Target, Peptidoglycan-binding domain 1:Peptidoglycan-binding LysM, from Bacillota: MTCPKGTISYQIKPGDTFYSLARKFNTTAEAIASVNTGVNPNNLKPGDLICIPIRRSVVSCPPANRYVIKAGDTFSKLAGKYHLSTASLISLNPGVDPTNLRIGQMICLPVKRRRRSH
Starting binder, the first baseline: SLEEELQQALRNARVNLYLYLQDQAERGGNMSPEEIEEEVERMYREAKRDIYGMWRDAAEEEEEEEEEEQQQ

Predicted starting complex, target first:
Amino acid sequence: MTCPKGTISYQIKPGDTFYSLARKFNTTAEAIASVNTGVNPNNLKPGDLICIPIRRSVVSCPPANRYVIKAGDTFSKLAGKYHLSTASLISLNPGVDPTNLRIGQMICLPVKRRRRSH
Amino acid sequence: SLEEELQQALRNARVNLYLYLQDQAERGGNMSPEEIEEEVERMYREAKRDIYGMWRDAAEEEEEEEEEEQQQ
């Protein structure tokens, strides 16, 4: 039930294999096997719980989209100001705690930069 | 290629949403793995548009730089 740090708990669905799950979670079948040493990959039953290794992925951020947190900023305020979803801010900034932003912390802010042409 | 980087960024964004929601569930949430997956898909649909636009802007900027370098 409780999976170790660096993994998530996942409930097996019909048709799942370690290979299909590896693709879904951007990992490898070998990595899944290594954290589920008592699980037979040829006998996955729907409803079984397994642990899937999932790591914070460094997200490439174009230099023009790098933003330095200022006093009073929150993901909610930035999302509203720039007409973005908070989901995009969360997904682009792994390891950044939205409830504990630090002044001077750099984040990736997906604002639109090309609004006109010459 | 930048298109491959975009697709990888979209996959990474989904993974990062899973990590975020699992962390929220561990901090006193009570979402099941099934509920986490449903919420990830909802959040990903919202995030995908913003990520796609950002990455397309970056790709267009890189193409302009290459054209300028080739013409020098």

Structures and outcomes alike come from computer models; nobody has checked any of these effects at the bench.

## Variant 1: Gln8Gly, Leu17Tyr

Q: Both substitutions are on helix 1 of the binder. How does the pair compare with the baseline?

A: It is disfavored by the calculation, so the baseline stays. Gln8 hydrogen-bonds to target Asn26, and Gly8 has no side chain to do so. Leu17 packs on target Ile90 and Ser91; Tyr17 keeps Ile90, adds Ala87 and hydrogen-bonds to Ser91 and the Ala87 backbone. Yet the binder shifts, and Asn12 and Asn16 lose contacts with target Ser57. Tyrosine's extra bulk may be hard to seat, though the two changes are not separated.

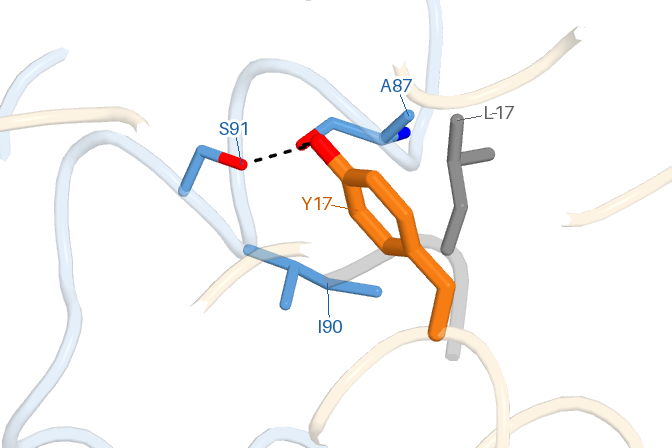
Leu17Tyr near target Ala87, Ile90 and Ser91, with the old side chain gray, the new one orange and target residues blue. Throughout, dashed lines are the polar contacts of just the one model drawn; the description keeps to bonds found in a majority of the models.

## Variant 2: Pro33Val, Glu46Asp

Q: Helix 2 now changes at two places. What happens when Pro33 becomes valine and Glu46 becomes aspartate?

A: The calculation is neutral, and the baseline is kept. Pro33 packs on target Ser9; Val33 does too, and also reaches Tyr10. Residue 46 hydrogen-bonds to target Ser85 through its own backbone, before and after. That may be why a shorter acid matters little here.

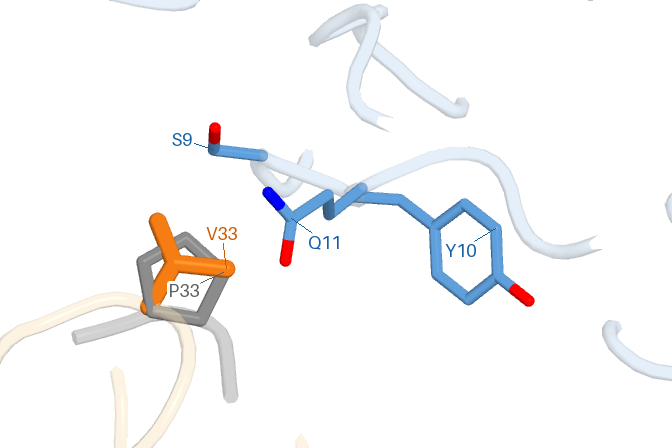
Pro33Val beside target Ser9, Tyr10 and Gln11.

## Variant 3: Asn16His, Leu19Ala, Met54Arg

Q: Two helix 1 positions and one on helix 2 change together. Does the baseline give way?

A: No, the trio is disfavored by the calculation. Met54 packs on target Pro62, Asn65, Leu92, Cys108 and Pro110, whereas Arg54 packs only on Leu84. Leu19 packs on Ile54 and Arg56; Ala19 has just a faint contact with Ile8. His16 keeps Ser91 and Pro94 but loses its bond to the Ser57 backbone. The binder shifts as well. A charged arginine probably suits the mostly greasy site at 54 poorly, but the shares of blame are unknown.

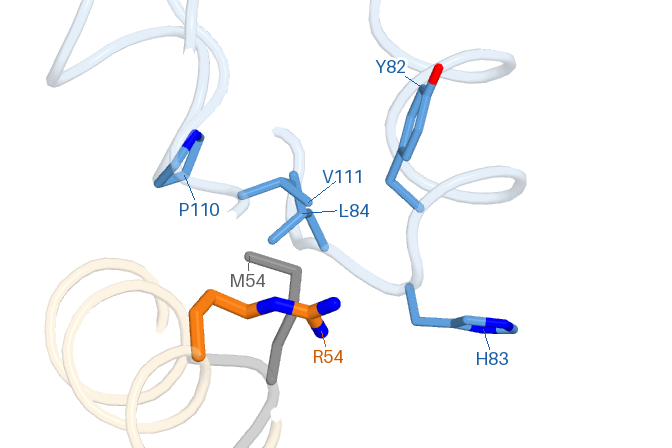
Met54Arg with target Tyr82, His83, Leu84, Pro110 and Val111, the old binder laid onto the new pose.

## Variant 4: Leu17Met, Tyr18Leu, Ala58Leu

Q: Three substitutions exchange one nonpolar or aromatic side chain for another. How do they fare?

A: They are disfavored by the calculation, leaving the baseline in place. Met17 gives up target Ile90, gains Ala87 and keeps Ser91. Leu18 still packs on Ile8 and Phe25, as Tyr18 does. Ala58 packs on Pro62, while Leu58 only grazes Pro62 and Arg113. Losing the aromatic ring at 18 may cost something, but the contacts do not single out a culprit.

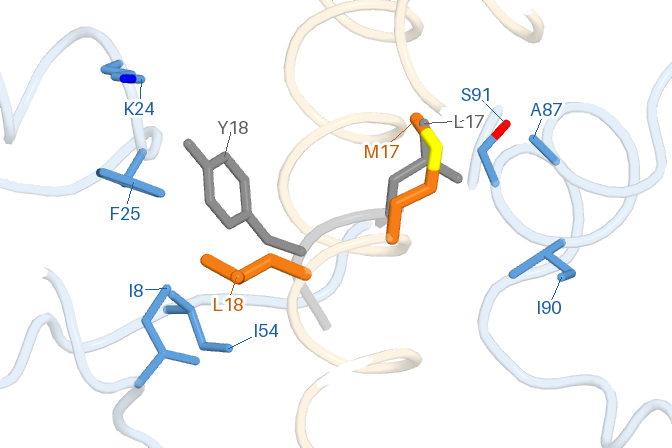
Leu17Met and Tyr18Leu near target Ile8, Phe25, Ile54, Ala87, Ile90 and Ser91.

## Variant 5: Ala47Trp, Met54Tyr

Q: Two helix 2 residues facing the target become large aromatics. What does the model make of them?

A: The pair is strongly disfavored by the calculation, and the baseline stands. In the baseline, Ala47 packs on target Ala87 and Ser88, and Met54 fills the site lined by Pro62, Asn65, Leu92, Cys108 and Pro110. The model cannot place this variant dependably, so there are no new contacts to interpret. Crowding by the two big rings is a likely cause, shared in unknown proportion.

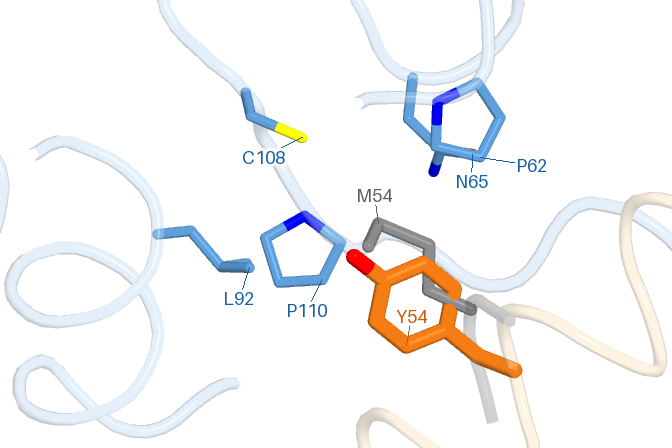
Met54Tyr with target Pro62, Asn65, Leu92, Cys108 and Pro110, the variant laid onto the earlier design's pose.

## Variant 6: Gln8Asn, Glu46Val

Q: Gln8 is shortened to asparagine, and Glu46 loses its charge. Where does that leave the design?

A: About level: the calculation neither favors nor disfavors it, and the baseline is retained. Asn8 makes only slight contact with target Asn26, and Val46 packs on Ser85 instead of bonding through its backbone. Asn16 loses the Ser57 backbone. Against that, Arg11 packs on Asn26 and Glu41 forms a salt bridge with Lys24, gains that may balance the losses.

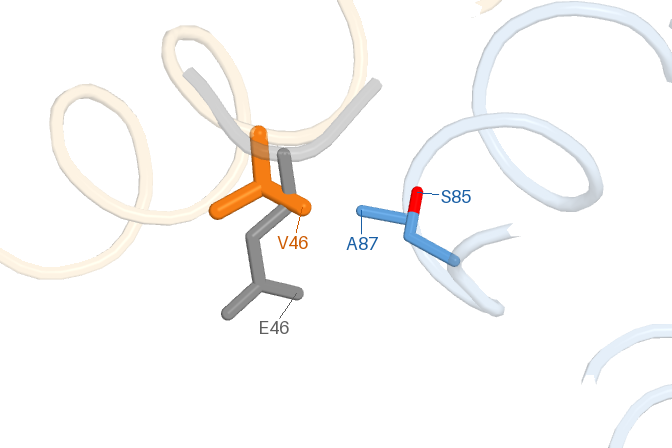
Glu46Val beside target Ser85 and Ala87.

## Variant 7: Gln22Leu, Ala47His

Q: What follows when Gln22 on helix 1 becomes leucine and Ala47 on helix 2 becomes histidine?

A: The variant is disfavored by the calculation; the baseline remains. Gln22 bonds to the target Thr7 backbone and packs on Ile8, and Leu22 holds neither. His47 looks richer than alanine, packing on Ala87, Ser88, Ser91 and Leu92 and hydrogen-bonding to Ser88. Nearby, however, Asp50, Ile51 and Met54 lose packing on Pro110, Leu92 and Pro62 respectively. Histidine's size may disturb those neighbors.

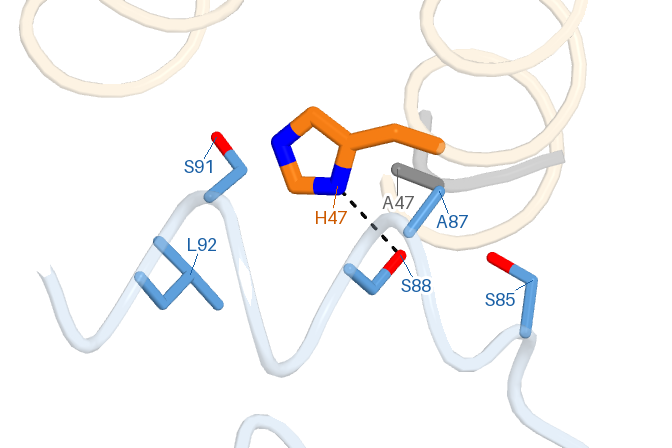
Ala47His among target Ser85, Ala87, Ser88, Ser91 and Leu92.

## Variant 8: Val15Tyr, Tyr18Trp

Q: Two neighboring helix 1 contacts receive larger aromatic side chains. Does the calculation take a side?

A: It stays neutral, so the baseline carries on. Val15 packs on target Phe25 and Ile54, and Tyr18 on Ile8 and Phe25. The binder shifts, and neither replacement keeps a steady contact. Asn12 and Asn16 also lose their bonds to Ser57. The contacts do not explain why so much loss brings no clear penalty.

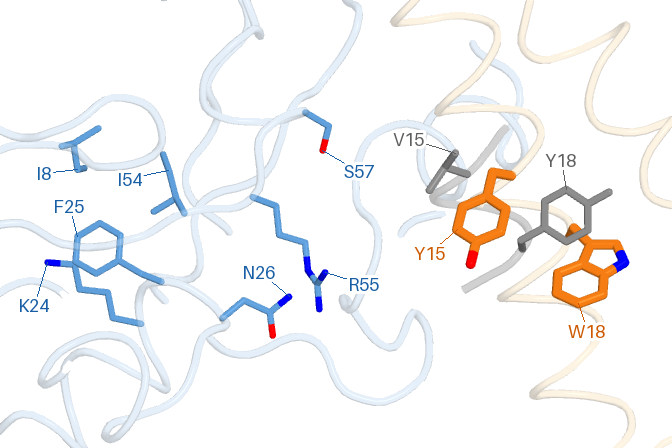
Val15Tyr and Tyr18Trp near target Ile8, Phe25, Asn26, Ile54 and Ser57.

## Variant 9: Glu46Thr, Glu61Trp

Q: Two acids on helix 2 are replaced, one by threonine and one by tryptophan. What changes?

A: Very little by the calculation, which rates the variant level with the baseline; the latter is kept. Thr46 lightly touches target Ser85 and Ala87, without the former backbone bond. Trp61 packs on Arg113, where Glu61 has a salt bridge. Asn12 loses its bond to Ser57. An aromatic ring can pack well against arginine, which may compensate for the lost charge pairing.

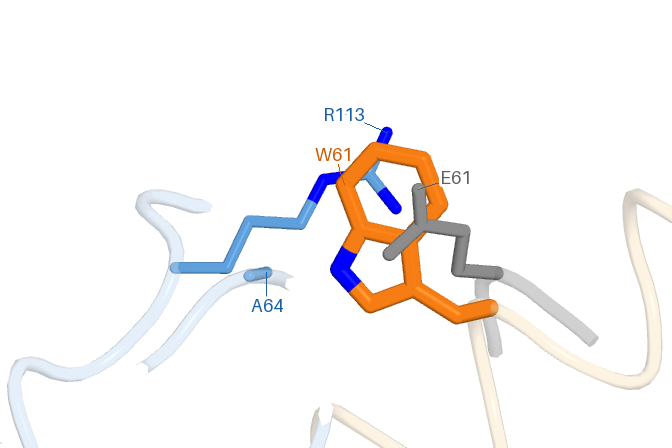
Glu61Trp with target Ala64 and Arg113.

## Variant 10: Tyr18Trp, Asp50Phe

Q: Tryptophan returns at 18, now paired with phenylalanine in place of Asp50. How is this pairing judged?

A: Again the calculation shows no clear preference, and the baseline holds. Trp18 keeps target Ile8 and Phe25 and adds Tyr10. Asp50 packs on Leu84, Ser88 and Pro110 and hydrogen-bonds to Ser85 and Ser88; Phe50 loses those bonds but packs on all four residues. Greasy packing may roughly repay the lost polar contacts.

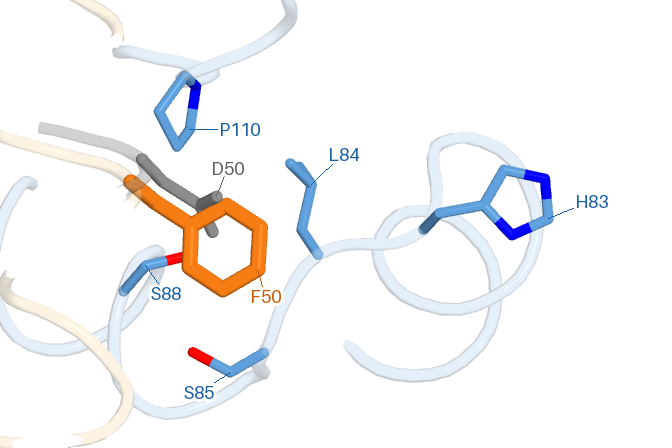
Asp50Phe near target His83, Leu84, Ser85, Ser88 and Pro110.

## Variant 11: Leu19Val, Glu37His

Q: Leu19 is trimmed to valine, and acidic Glu37 becomes histidine. What is the verdict?

A: The pair is favored by the calculation and becomes the new baseline. Val19 still packs on target Ile54 and Arg56. His37 packs on Lys13, giving up Glu37's salt bridges with Lys13 and Lys24, and Asn12 loses its bond to Ser57. The listed contacts do not explain the gain, nor show which substitution brings it.

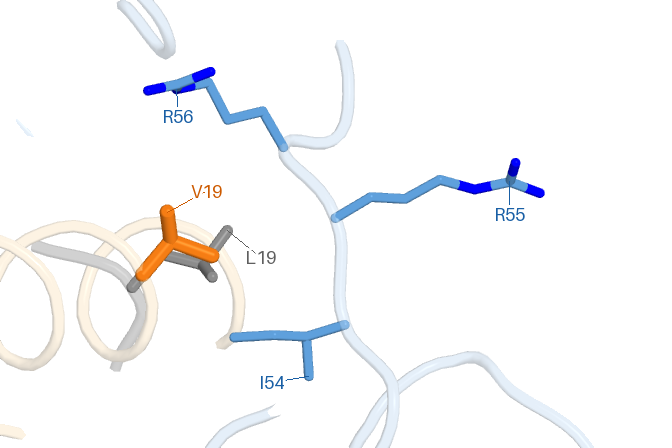
Leu19Val beside target Ile54, Arg55 and Arg56.

## Variant 12: Ala13Phe, Glu60Tyr

Q: A small helix 1 residue and an acid on helix 2 both become aromatic. Does the new baseline benefit?

A: The variant is strongly disfavored by the calculation, so the baseline is unchanged. Ala13 lightly touches target Val59 and Ser91; Phe13 packs on both and on Leu92. Residue 60 has no steady target contact either way. Meanwhile Asn12 loses the Val58 backbone, Trp55 loses Ser60 and Asp57 loses the Arg113 backbone. Phenylalanine's bulk may upset the surrounding fit.

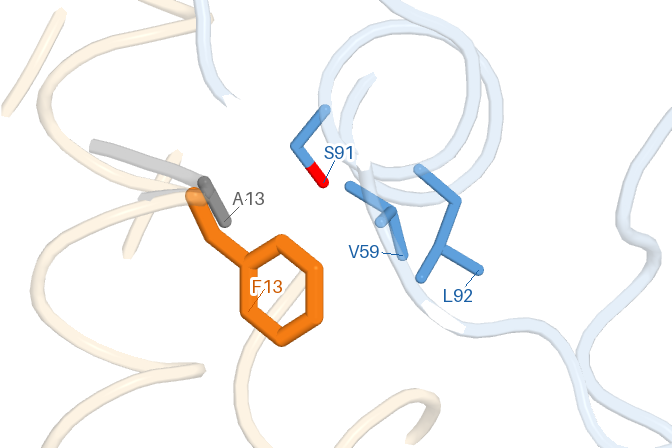
Ala13Phe near target Val59, Ser91 and Leu92.

## Variant 13: Ala58Tyr, Gln70His

Q: Ala58 gains a large ring, and Gln70, near the binder's end, becomes histidine. Is there a difference?

A: None that is clear: the calculation is neutral, and the baseline continues. Tyr58 packs on target Pro62, just as Ala58 does. Residue 70 lacks a steady target contact in both designs, so it probably has little direct influence. Gln8 loses its bond to Asn26.

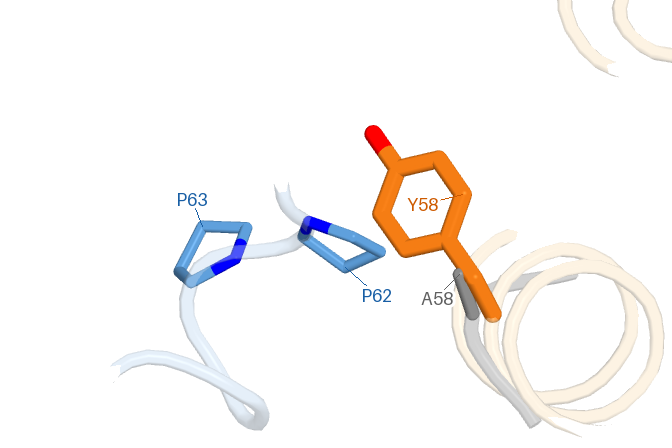
Ala58Tyr beside target Pro62 and Pro63.

## Variant 14: Gln22Ser, Gly28Tyr

Q: On helix 1, Gln22 shrinks to serine while Gly28 grows to tyrosine. How does the calculation respond?

A: The variant is favored and replaces the baseline. Ser22 only brushes target Ile8, on which Gln22 packs, and Tyr28 has no steady target contact. Elsewhere, Asp57 now packs on Arg113. These contacts hardly account for the improvement. Glycine is flexible, so replacing it may steady the helix, but the two substitutions are not tested apart.

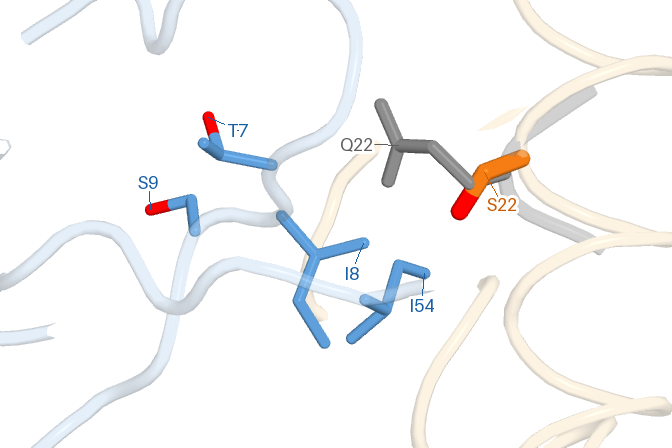
Gln22Ser near target Thr7, Ile8, Ser9 and Ile54.

## Variant 15: Val19Leu, Trp55Tyr

Q: Leucine goes back in at 19, alongside tyrosine for Trp55 on helix 2. Does the baseline yield?

A: It does not; the pair is disfavored by the calculation. Leu19 packs on target Ile54, Arg55 and Arg56, one residue more than Val19. Trp55 packs on Ser60 and Pro62, and Tyr55 keeps only Pro62, perhaps because it is smaller. Asp50 loses a salt bridge with Lys112, and Met54 loses Cys108.

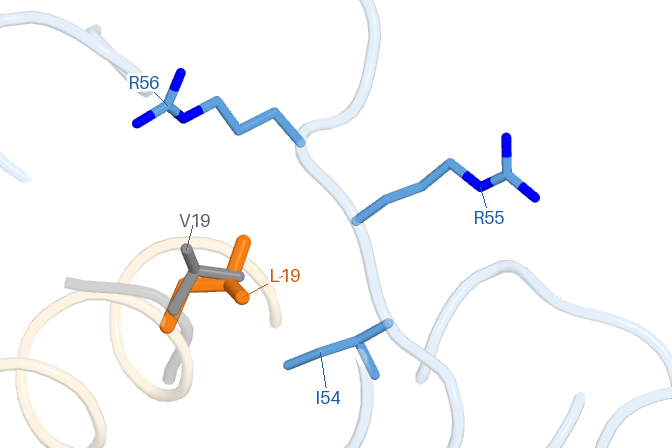
Val19Leu with target Ile54, Arg55 and Arg56.

## Variant 16: Tyr18Val, Val19Glu

Q: Adjacent helix 1 residues change, one to a smaller side chain and one to an acid. What results?

A: The variant is strongly disfavored by the calculation, and the baseline stays put. Tyr18 packs on target Ile8, Phe25 and Ile54, and Val19 on Ile54 and Arg55. Val18 and Glu19 keep no steady contact, the binder shifts, and Asn12 loses Asn26, Ser57 and the Val58 backbone. A charge beside Ile54 is probably unwelcome even with arginines near, though Tyr18Val may be equally to blame.

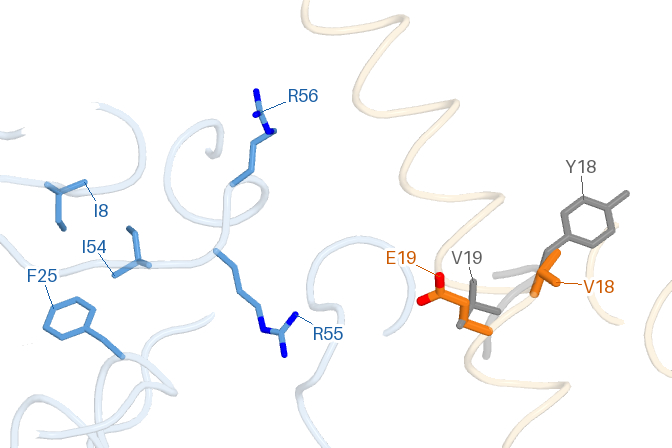
Tyr18Val and Val19Glu near target Ile8, Phe25, Ile54, Arg55 and Arg56.

## Variant 17: Ile51Asn, Glu61Ser

Q: Greasy Ile51 becomes polar, and acidic Glu61 becomes a short serine. Is the exchange worthwhile?

A: It is disfavored by the calculation, so the baseline survives. Ile51 packs on target Leu92; Asn51 keeps that, packs on Ser88 and hydrogen-bonds to Ser88 and Ser91. Ser61 loses the salt bridge with Arg113, being short and uncharged. Other contacts are both gained and lost, among them Asp50's bond to Ser88. New hydrogen bonds at 51 evidently do not guarantee a better prediction.

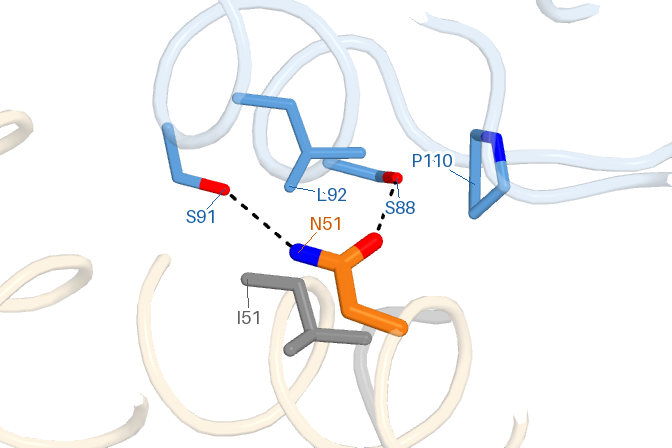
Ile51Asn among target Ser88, Ser91, Leu92 and Pro110.

## Variant 18: Ala9Leu, Ala47Ser, Glu61Gln

Q: Helix 1 gains a leucine at 9, while helix 2 takes serine at 47 and glutamine at 61. How does this trio score against the baseline?

A: It is favored by the calculation and becomes the baseline. Ala9 barely meets target Val59, but Leu9 packs on it. Ser47 keeps Ala47's packing on Ala87 and Ser88, and Gln61 hydrogen-bonds to Arg113 in place of a salt bridge. Asn16 gains packing on Ser57 and Tyr20 on Pro98, while Trp55 loses Ser60 and Pro62. Leucine's greasy cover over Val59 may help, but credit belongs to the trio.

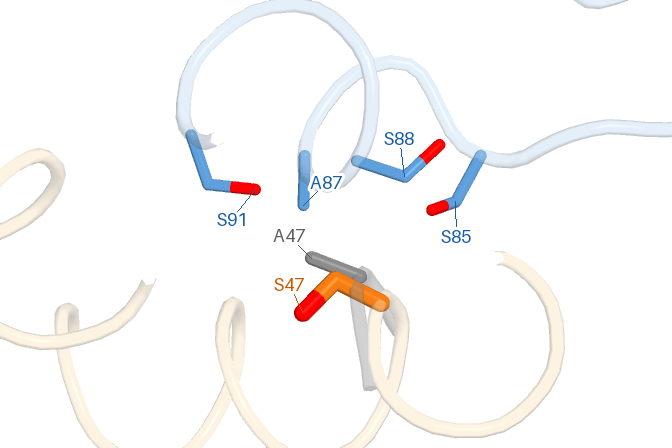
Ala47Ser beside target Ser85, Ala87, Ser88 and Ser91.

## The overall best

This last baseline is the best design overall, strongly favored over the starting binder by the calculation. It carries Ala9Leu, Leu19Val, Gln22Ser, Gly28Tyr, Glu37His, Ala47Ser and Glu61Gln.

Final design: SLEEELQQLLRNARVNLYVYLSDQAERYGNMSPEEIHEEVERMYRESKRDIYGMWRDAAEQEEEEEEEEQQQ

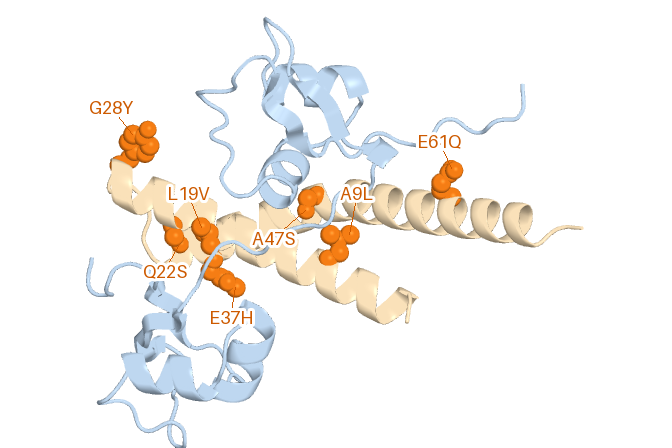
The whole final complex, target pale blue and binder pale orange, with the side chains that differ from the start as orange spheres.

## What this target wants from a binder

The predictions favor a two-helix grip. On helix 1, Leu17, Tyr18 and Val19 cover target Ile90, Ile8, Phe25 and Ile54. At 17, neither tyrosine nor methionine does better than leucine. Position 18 tolerates tryptophan, while variants with leucine or valine there fare worse. Valine is the best-supported choice at 19; alanine, leucine and glutamate all appear in disfavored variants. Nearby, Asn12 and Asn16 offer polar contacts to the Ser57 loop.

On helix 2, Met54 suits the mostly greasy site formed by Pro62, Leu92, Cys108 and Pro110, and arginine or tyrosine there accompanies a poorer prediction. Position 47, against Ala87 and Ser88, seems to want a small side chain: alanine and serine serve, while histidine and tryptophan appear in losing variants. Position 61 meets Arg113 and accepts glutamate, glutamine or tryptophan, with serine doubtful. Position 46 is forgiving, and 50 may be too.

The things to avoid are bulk at 13 or 47, charge at 19 or 54, and trust in contact gains alone, since several disfavored variants add contacts. Every substitution here was tried in company, so these lessons about single positions remain tentative.